User: The target is a DUF4357 domain-containing protein from Bacilli, with the sequence: MGTLGHKVFENLTEVKTQIEKPETSYNEDKLLLYLKRKSRKSGITIEATCKQTNEGFVVLKGSHIETIDSESIPSGIKDIRKKSQVDVNGILQEDVLFRSPSYAAAFVVGGHANGLTEWKAENGKTLKEIEHIHESTE

The starting antibody Fv, numbered sequentially along each chain, is: VH: EVQLVESGAEVVKPGASVKMSCKASGYTSAGSVMHWIKQTPGQGLEWIGAINFSRDMTSYTQKFKVKATLTSDKSSSTAYMQLSSLTSEDSAVYFCARTSRNHYGAVAYWGQGTSVTVSS VL: DIVMTQSPASLTVSLGQRATISCRASKSLSLLPFNFLHWYQQRPGQPPKLLIYLASNLQSGVPARFNGSGSGTDFTLNIHPVEEEDAATYYCQHSVSSVSTFGSGTKLEIK

Predicted structure:
């Protein structure tokens, strides 16, 4: 698993995420999350992989990035999608870091997305389910 | 039933340009990627480039960056390839080919080919 | 550009037996979760036909006797049992990057 070569996109207008506990990621580069979603607009099934790290959510190169932006896409995500290294086939060519799972999901699907439900571990648990287990052990 | 209809055979002189077309019929190919592939007898398949209608993106093999220009007309579902400064080495059959959903650059639908003959 | 090396260049197989065709890439074609390697069949006088996409996925309408496998830089197309209609030239193609490349081809003859 060598050095992770990705660009950091810091264009975050922080959505007010009320009363969240500090992130407690104890193990960097340990959680792979998968998104698989059928696009209603293109009919394409979008498949992407991200890695949860202490710095946020890294959408990995090789992920399929939806080509069609929704009309309601957040402008910050639209700009990042425009600047990203996505090839002619919609395949991401460089890793991209996001500070929220919802922004990572929105980047992939080209519209609003709830990252807590869209990103799932290999065993099928959503990110929301994983975070609730961690929170409940406090 | 998806069909890609390519323009007819071309016989042209060295130094000229040719512009061929590839039109999708049977269903919409919105958001599709069109590839162009050259085949000469005994040479196999040679990838030229691709155009993504939805992203206004093109990609070319280095060999073809000057030789070929890919354009499209999304309203008519037609892709075009122009070959410039033709030589006898450009005599070949040229295929257009379209990706399908979830195939990530694999080309599922092929035209019948446009034959280009460059003769003096 | 990624160099795609196919072997053998040609091969003759008896009806009902197994044909094995290899494709090797100069760089890895694997980016999670996919292997960006595809296989095509071209019969004389016809355009190519997609057989296998993403290394191992059978294209709709392709018989199950075609099987793709491999990862990284090494990929294999197996045809078993070989039938008369399988006489054709077979090509691998990668799409791991914005510039794609085809292999040089493998001609399969049926004895």

Reply: All the structures and outcomes here are computed predictions, judged at the binding interface, and none is measured.

User: VH S54, in CDR-H2, only grazes target T67. In what direction, if any, would VH S54->A move binding?

Reply: Upward, in the prediction, and this variant becomes the template. A54 packs against T67, probably because a small nonpolar side chain suits the threonine's methyl group. Nearby, VH R55 gains hydrogen bonds to target T67 and the I65 backbone, and no longer sits close to the like-charged R81. VH Y104 adds a hydrogen bond to target H64.

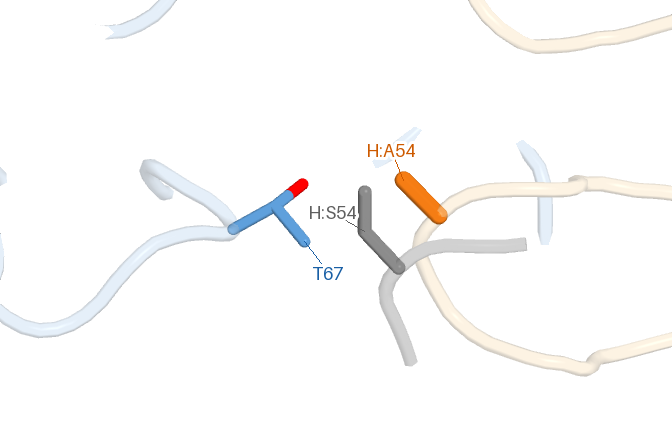
VH S54->A beside target T67, with the old side chain in gray, the new one in orange and the target in blue. In every panel, a dashed line is a polar contact in that particular model; the discussion ignores those that don't recur across predictions.

User: VH S59 rests on target V88, and VL S97 brushes D87, N89 and Q93. VH Y104 packs on target H64 and I91 and hydrogen-bonds to H64 and the T45 backbone. Is VH S59->T/VH Y104->D/VL S97->E expected to keep, gain or lose binding?

Reply: It is likely to lose a great deal, and the template stands. No reliable bound structure emerges, so there are no new contacts to read. Aspartate at 104 may give up the ring's packing while bringing a negative charge near target E47, but any of the three substitutions could contribute.

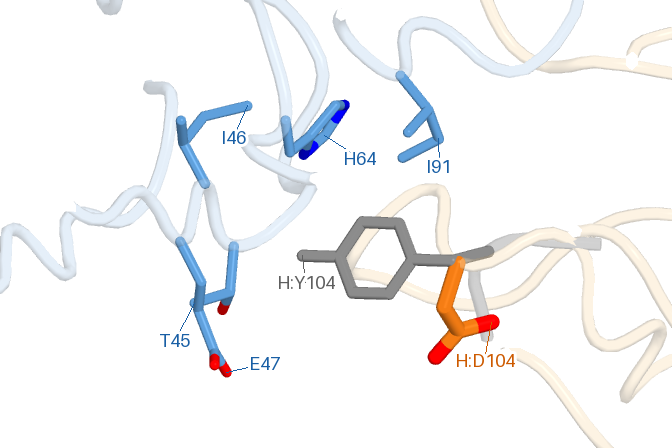
VH Y104->D with target T45, E47, H64 and I91.

User: In CDR-L1, VL L32 packs on target T49, while VL P33 lightly touches E47, T49 and G62. How does VL L32->M/VL P33->L change affinity?

Reply: It probably lowers it, so neither is kept. M32 lies against target L60, and L33 against target Y34. Some polar contacts appear elsewhere, but VH R55 loses both hydrogen bonds and is again close to target R81, and VH Y104 loses its bond to T45. The new hydrophobic contacts may come at the price of shifting the whole Fv.

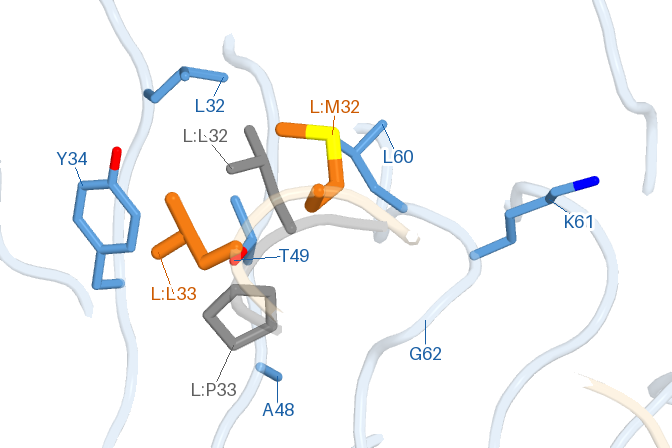
VL L32->M/VL P33->L with target Y34, T49, L60 and G62.

User: VH R101, in CDR-H3, packs on target G43 and I44, hydrogen-bonds to the G43 backbone and lies near the positive K38. What is the predicted binding consequence of VH R101->L?

Reply: None, or close to it, and the template is unchanged. L101 packs on target I44. Losing a hydrogen bond and relieving a charge repulsion may roughly cancel.

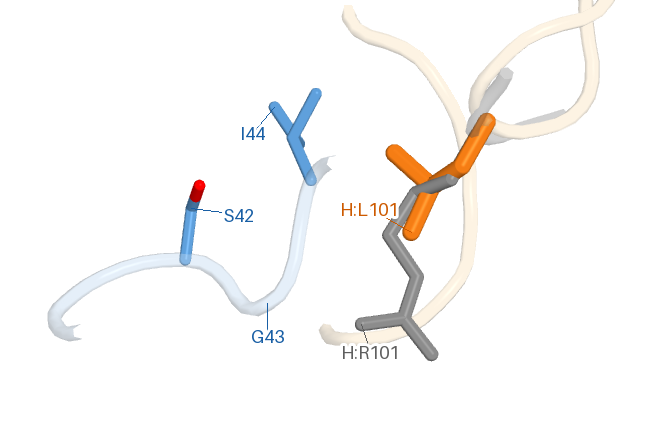
VH R101->L with target S42, G43 and I44.

User: VH R101 and VL P33 still have those contacts, and VL S98, in CDR-L3, skims target D87 and V88. Does VH R101->L/VL P33->K/VL S98->P improve complementarity at the interface?

Reply: Yes, predicted binding improves, and all three enter the template. K33 forms a salt bridge with target E47, P98 packs on D87 and Q93, and L101 covers G43 and I44. VL L32 also gains target L60 and G62, while VH R55 trades its hydrogen bonds for one to the R81 backbone. Since L101 alone makes little difference, the gain plausibly comes from the VL pair, though their shares cannot be separated.

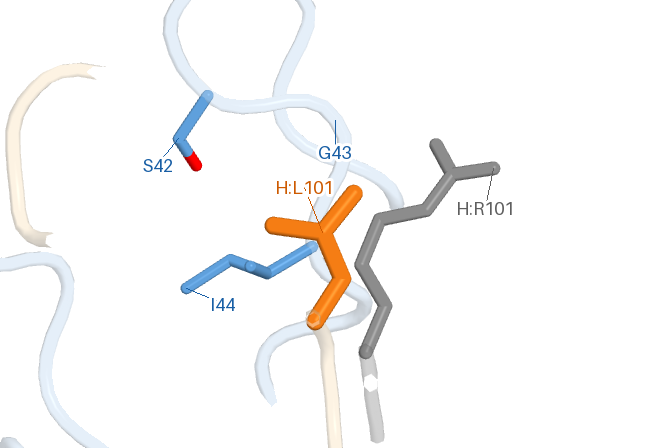
VH R101->L with target S42, G43 and I44.

User: VH R55 now packs on target T67 and bonds to the R81 backbone, VH Y104 lies on H64 and I91, and VL P98 on D87 and Q93. What is the verdict on VH R55->Y/VH Y104->D/VL P98->T: tighter, looser or the same?

Reply: Far looser, by prediction, and the template stays. The complex cannot be modelled with confidence. This is the second such result with aspartate at VH 104, which strengthens the suspicion against it, although it never appears alone.

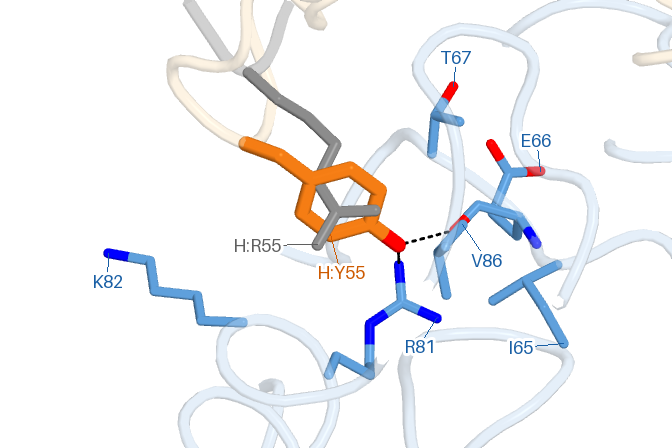
VH R55->Y with target I65, T67, R81 and V86.

User: VL F34 packs against target E47, and VL F36 against I91. Which way, if any, would VL F34->M/VL F36->I move binding?

Reply: Downward, in the model, so both phenylalanines remain. M34 only just reaches target G62, and I36 has no consistent contact. The VL K33 salt bridge goes, as does the hydrogen bond from the VL V96 backbone to target Q93. The rings seem to provide a reach and flat packing surface that these aliphatic side chains lack.

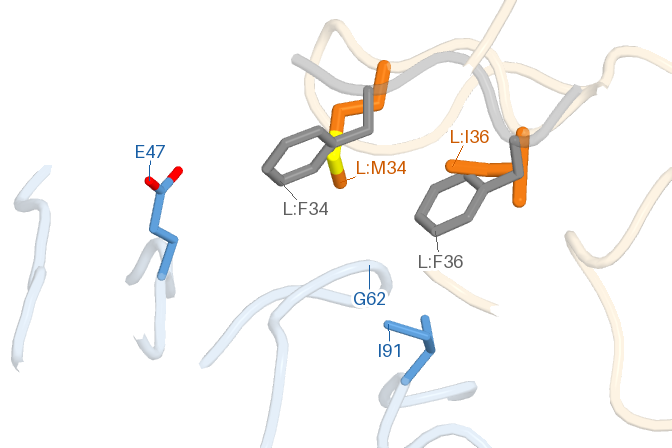
VL F34->M/VL F36->I with target E47, G62 and I91.

User: With VL F36 still on target I91, should VL F36->W be expected to keep, gain or lose binding?

Reply: It is likely to lose heavily, and F36 stays. W36 still packs on I91, but the bond between VL V96 and target Q93 disappears. That alone hardly explains so large a drop; the bigger ring may crowd a space that fits phenylalanine.

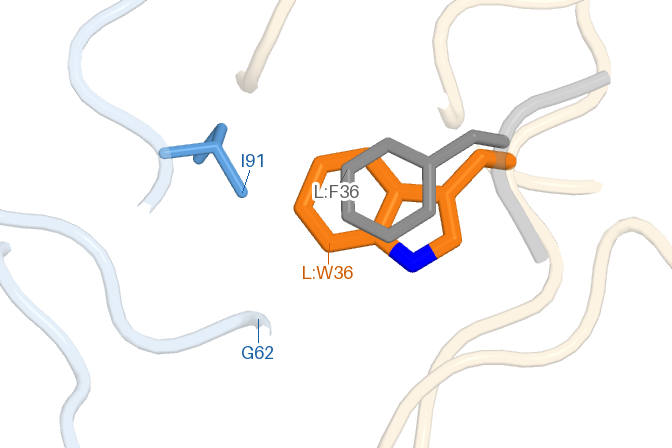
VL F36->W with target G62 and I91.

User: VH Y104 packs on target H64 and I91, and VL S95 makes glancing contact with N89. What does VH Y104->I/VL S95->V do to affinity?

Reply: It probably leaves it about unchanged, so the template carries on. I104 packs on the same two residues, and V95 is as marginal as the serine. VH A50 gains packing on target V88, while VL V96 and P98 lose their contacts. Position 104 apparently needs no aromatic ring to cover H64 and I91.

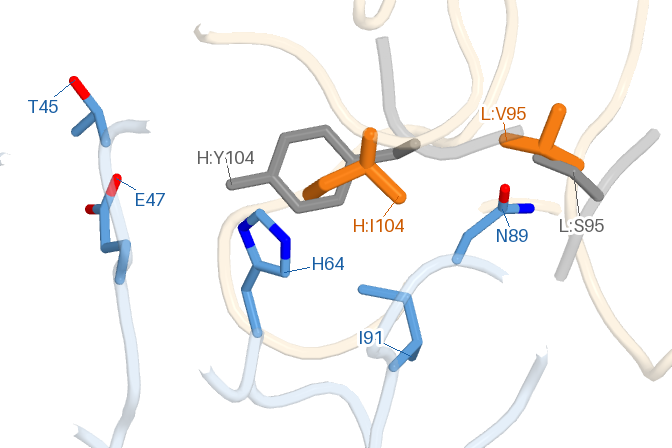
VH Y104->I/VL S95->V with target H64, N89 and I91.

User: VH A50, in CDR-H2, is just in contact with target V88. What verdict describes the predicted effect of VH A50->L on binding?

Reply: Decline, and a steep one, so A50 stays. No dependable binding pose is found. Target V88 is already surrounded by VH V33, N52 and M57, and leucine probably has no room there.

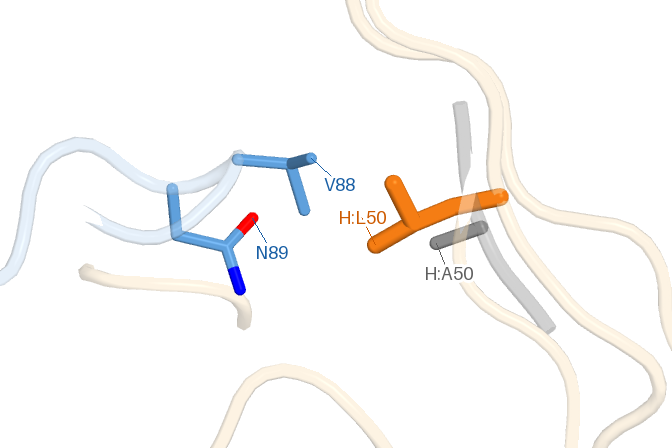
VH A50->L with target V88 and N89.

User: VH Y104 still covers target H64 and I91, and VL F34 rests on E47. Does VH Y104->R/VL F34->Y make the interface more complementary?

Reply: Yes, modelled binding improves, and this is the new template. R104 keeps the packing on H64 and I91 and adds a salt bridge to target E47. Y34 keeps its ring on E47 and hydrogen-bonds to it. Both appear to add a partner for the carboxylate without sacrificing packing, though neither is tested alone.

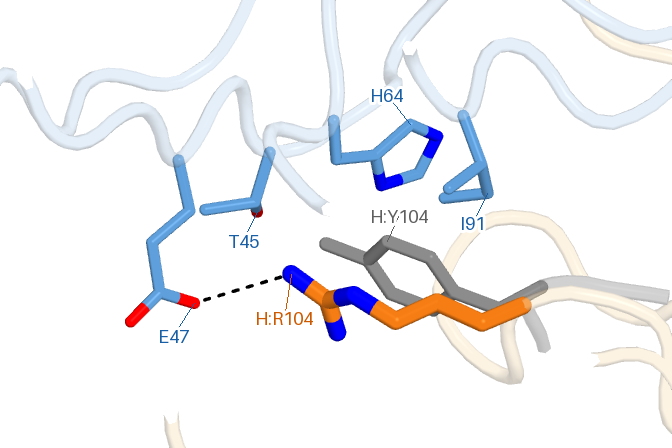
VH Y104->R with target T45, E47, H64 and I91.

User: VH A30 packs on target I68, VH L101 on G43, and VL L32 on T49, L60, K61 and G62. Is VH A30->Y/VH L101->R/VL L32->K tighter, looser or the same?

Reply: Much looser, as computed, and none is adopted. Y30 and R101 make backbone hydrogen bonds with target S42 and T45 respectively, with R101 again near K38. K32 keeps L60 and K61 and forms a salt bridge with target D95. However, VL K33 and Y34 lose their polar bonds to E47, and VH N102 loses its bond to T45. The new contacts seem to draw the loops away from more valuable ones.

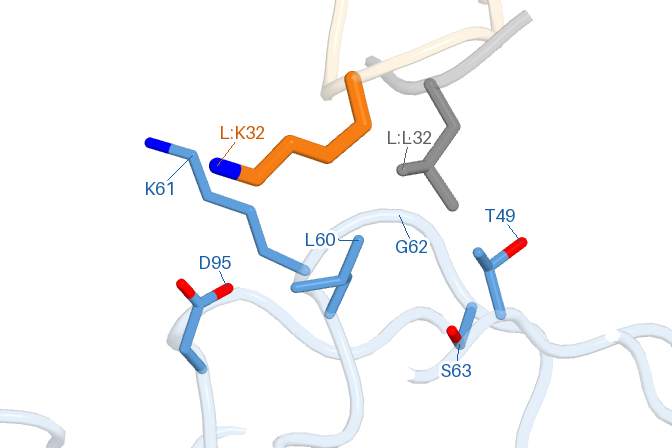
VL L32->K with target T49, L60, K61, G62 and D95.

User: VH R55 contacts target T67 and the R81 backbone, VH T58 grazes V88, and VH R104 pairs with E47 while packing on H64 and I91. In what direction, if any, would VH R55->H/VH T58->N/VH R104->F shift binding?

Reply: The prediction points downward, and the template holds. H55 packs on T67 and bonds to its backbone instead of R81's, and N58 remains peripheral. F104 retains the packing but cannot form the salt bridge. That missing charge pair is a plausible cause, though the other substitutions may share in the loss.

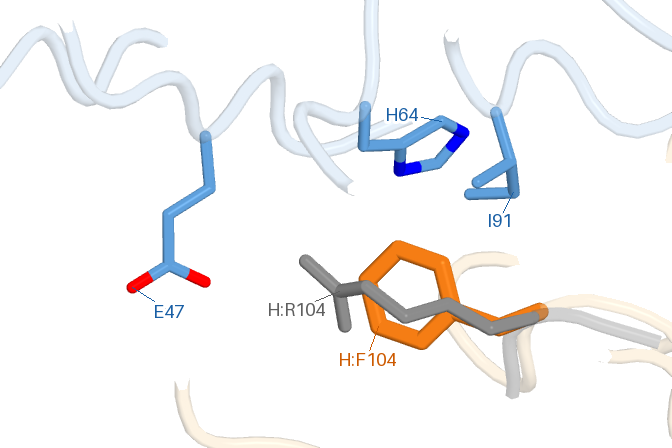
VH R104->F with target E47, H64 and I91.

User: VH L101 sits against target G43. Is VH L101->I likely to keep, gain or lose binding?

Reply: It is likely to keep it, and leucine stays in the template. I101 packs on both G43 and I44 with no clear benefit. As arginine and leucine also perform alike, this position seems tolerant.

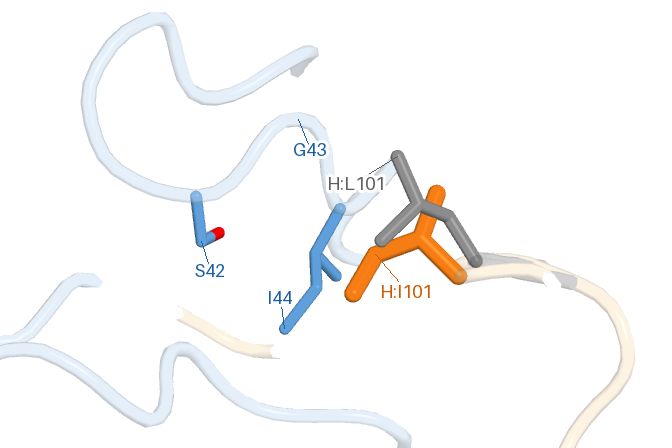
VH L101->I with target S42, G43 and I44.

User: VH G105 scarcely touches target N89, and VL P98 packs on D87 and Q93. How does VH G105->L/VL P98->E affect affinity?

Reply: It probably lowers it sharply, so the template is retained. L105 reaches target I91, and E98 packs only on D87. The VL K33 salt bridge and the VL V96 bond to Q93 are both lost. Bulk in place of glycine may distort CDR-H3, and glutamate may be repelled by D87.

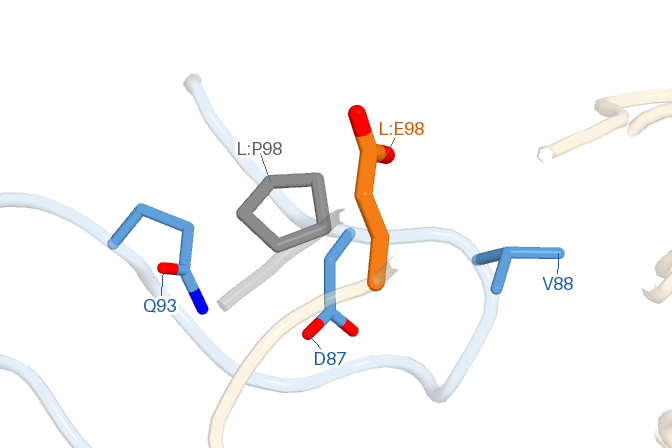
VL P98->E with target D87, V88 and Q93.

User: VH V33 packs on target V88, while VH A54 now only brushes T67 and I68. What is predicted for binding with VH V33->L/VH A54->L?

Reply: Decline, by a wide margin, and neither is carried forward. L33 contacts V88 and N89, and L54 contacts I68, but VH N52 no longer packs on V88. The larger side chains may prop open a snug site.

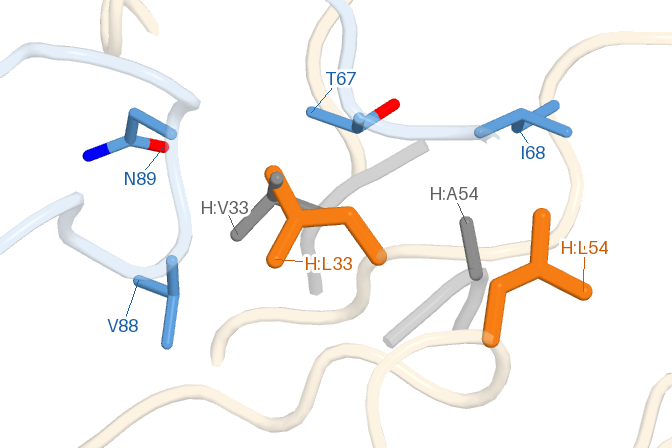
VH V33->L/VH A54->L with target T67, I68, V88 and N89.

User: VH M57 packs on target D87 and V88, VL S30 has no lasting contact, and VL S97 skims D87 and Q93. Does VH M57->Q/VL S30->K/VL S97->N improve complementarity?

Reply: No, predicted binding is essentially unchanged, as is the template. Q57 keeps V88 and exchanges packing on D87 for a hydrogen bond to the target V86 backbone, perhaps an even trade. K30 and N97 engage the target no more than the serines do.

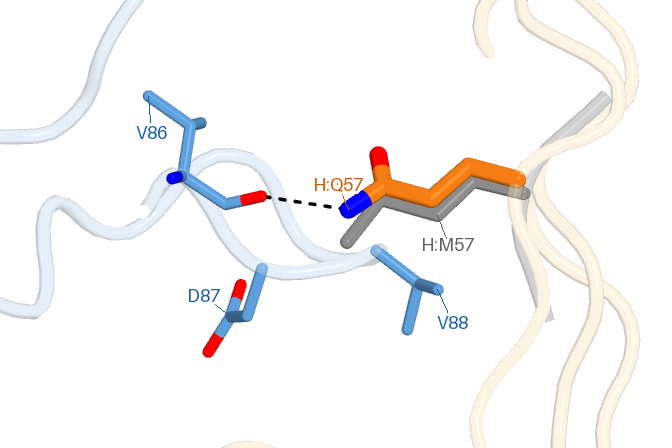
VH M57->Q with target V86, D87 and V88.

User: Which design is best overall?

Reply: The template carrying VH S54->A/VH R101->L/VH Y104->R/VL P33->K/VL F34->Y/VL S98->P. It is predicted to bind far better than the starting Fv, with a confidently modelled interface. Its sequence is: VH: EVQLVESGAEVVKPGASVKMSCKASGYTSAGSVMHWIKQTPGQGLEWIGAINFARDMTSYTQKFKVKATLTSDKSSSTAYMQLSSLTSEDSAVYFCARTSLNHRGAVAYWGQGTSVTVSS VL: DIVMTQSPASLTVSLGQRATISCRASKSLSLLKYNFLHWYQQRPGQPPKLLIYLASNLQSGVPARFNGSGSGTDFTLNIHPVEEEDAATYYCQHSVSPVSTFGSGTKLEIK

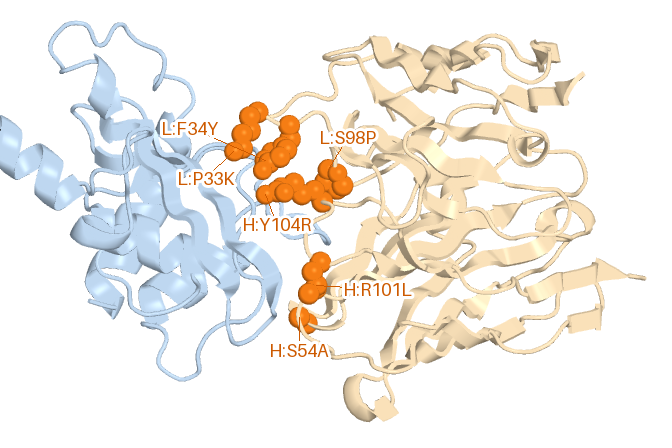
The final complex, with the target in pale blue, the Fv in pale orange and the side chains that differ from the start as orange spheres.

User: What does this target want from a binder?

Reply: The predictions favor surrounding target E47 with positive charges and hydrogen-bond donors, here VH R104, VL K33 and VL Y34. VH 104 should also be long enough to pack on H64 and I91, and phenylalanine at VL 36 suits I91 best among the residues tried.

Target V88 favors a close fit from VH V33, N52 and M57, with a small residue at VH 50. Alanine suits VH 54 beside T67, VL L31 and L32 cover the L60 to G62 loop, and VL P98 lies on D87 and Q93. The best design also keeps hydrogen bonds from VH N52 to the V88 backbone, VH N102 to the T45 backbone and the VL V96 backbone to Q93. VH 101 allows more freedom.

The predictions disfavor leucine at VH 50 and tryptophan at VL 36. Less certainly, since they appear only in combinations, they argue against acidic residues at VH 104 or VL 98 and added bulk at VH 33, 54 or 105. New contacts seldom seem to pay when they cost the bonds to E47.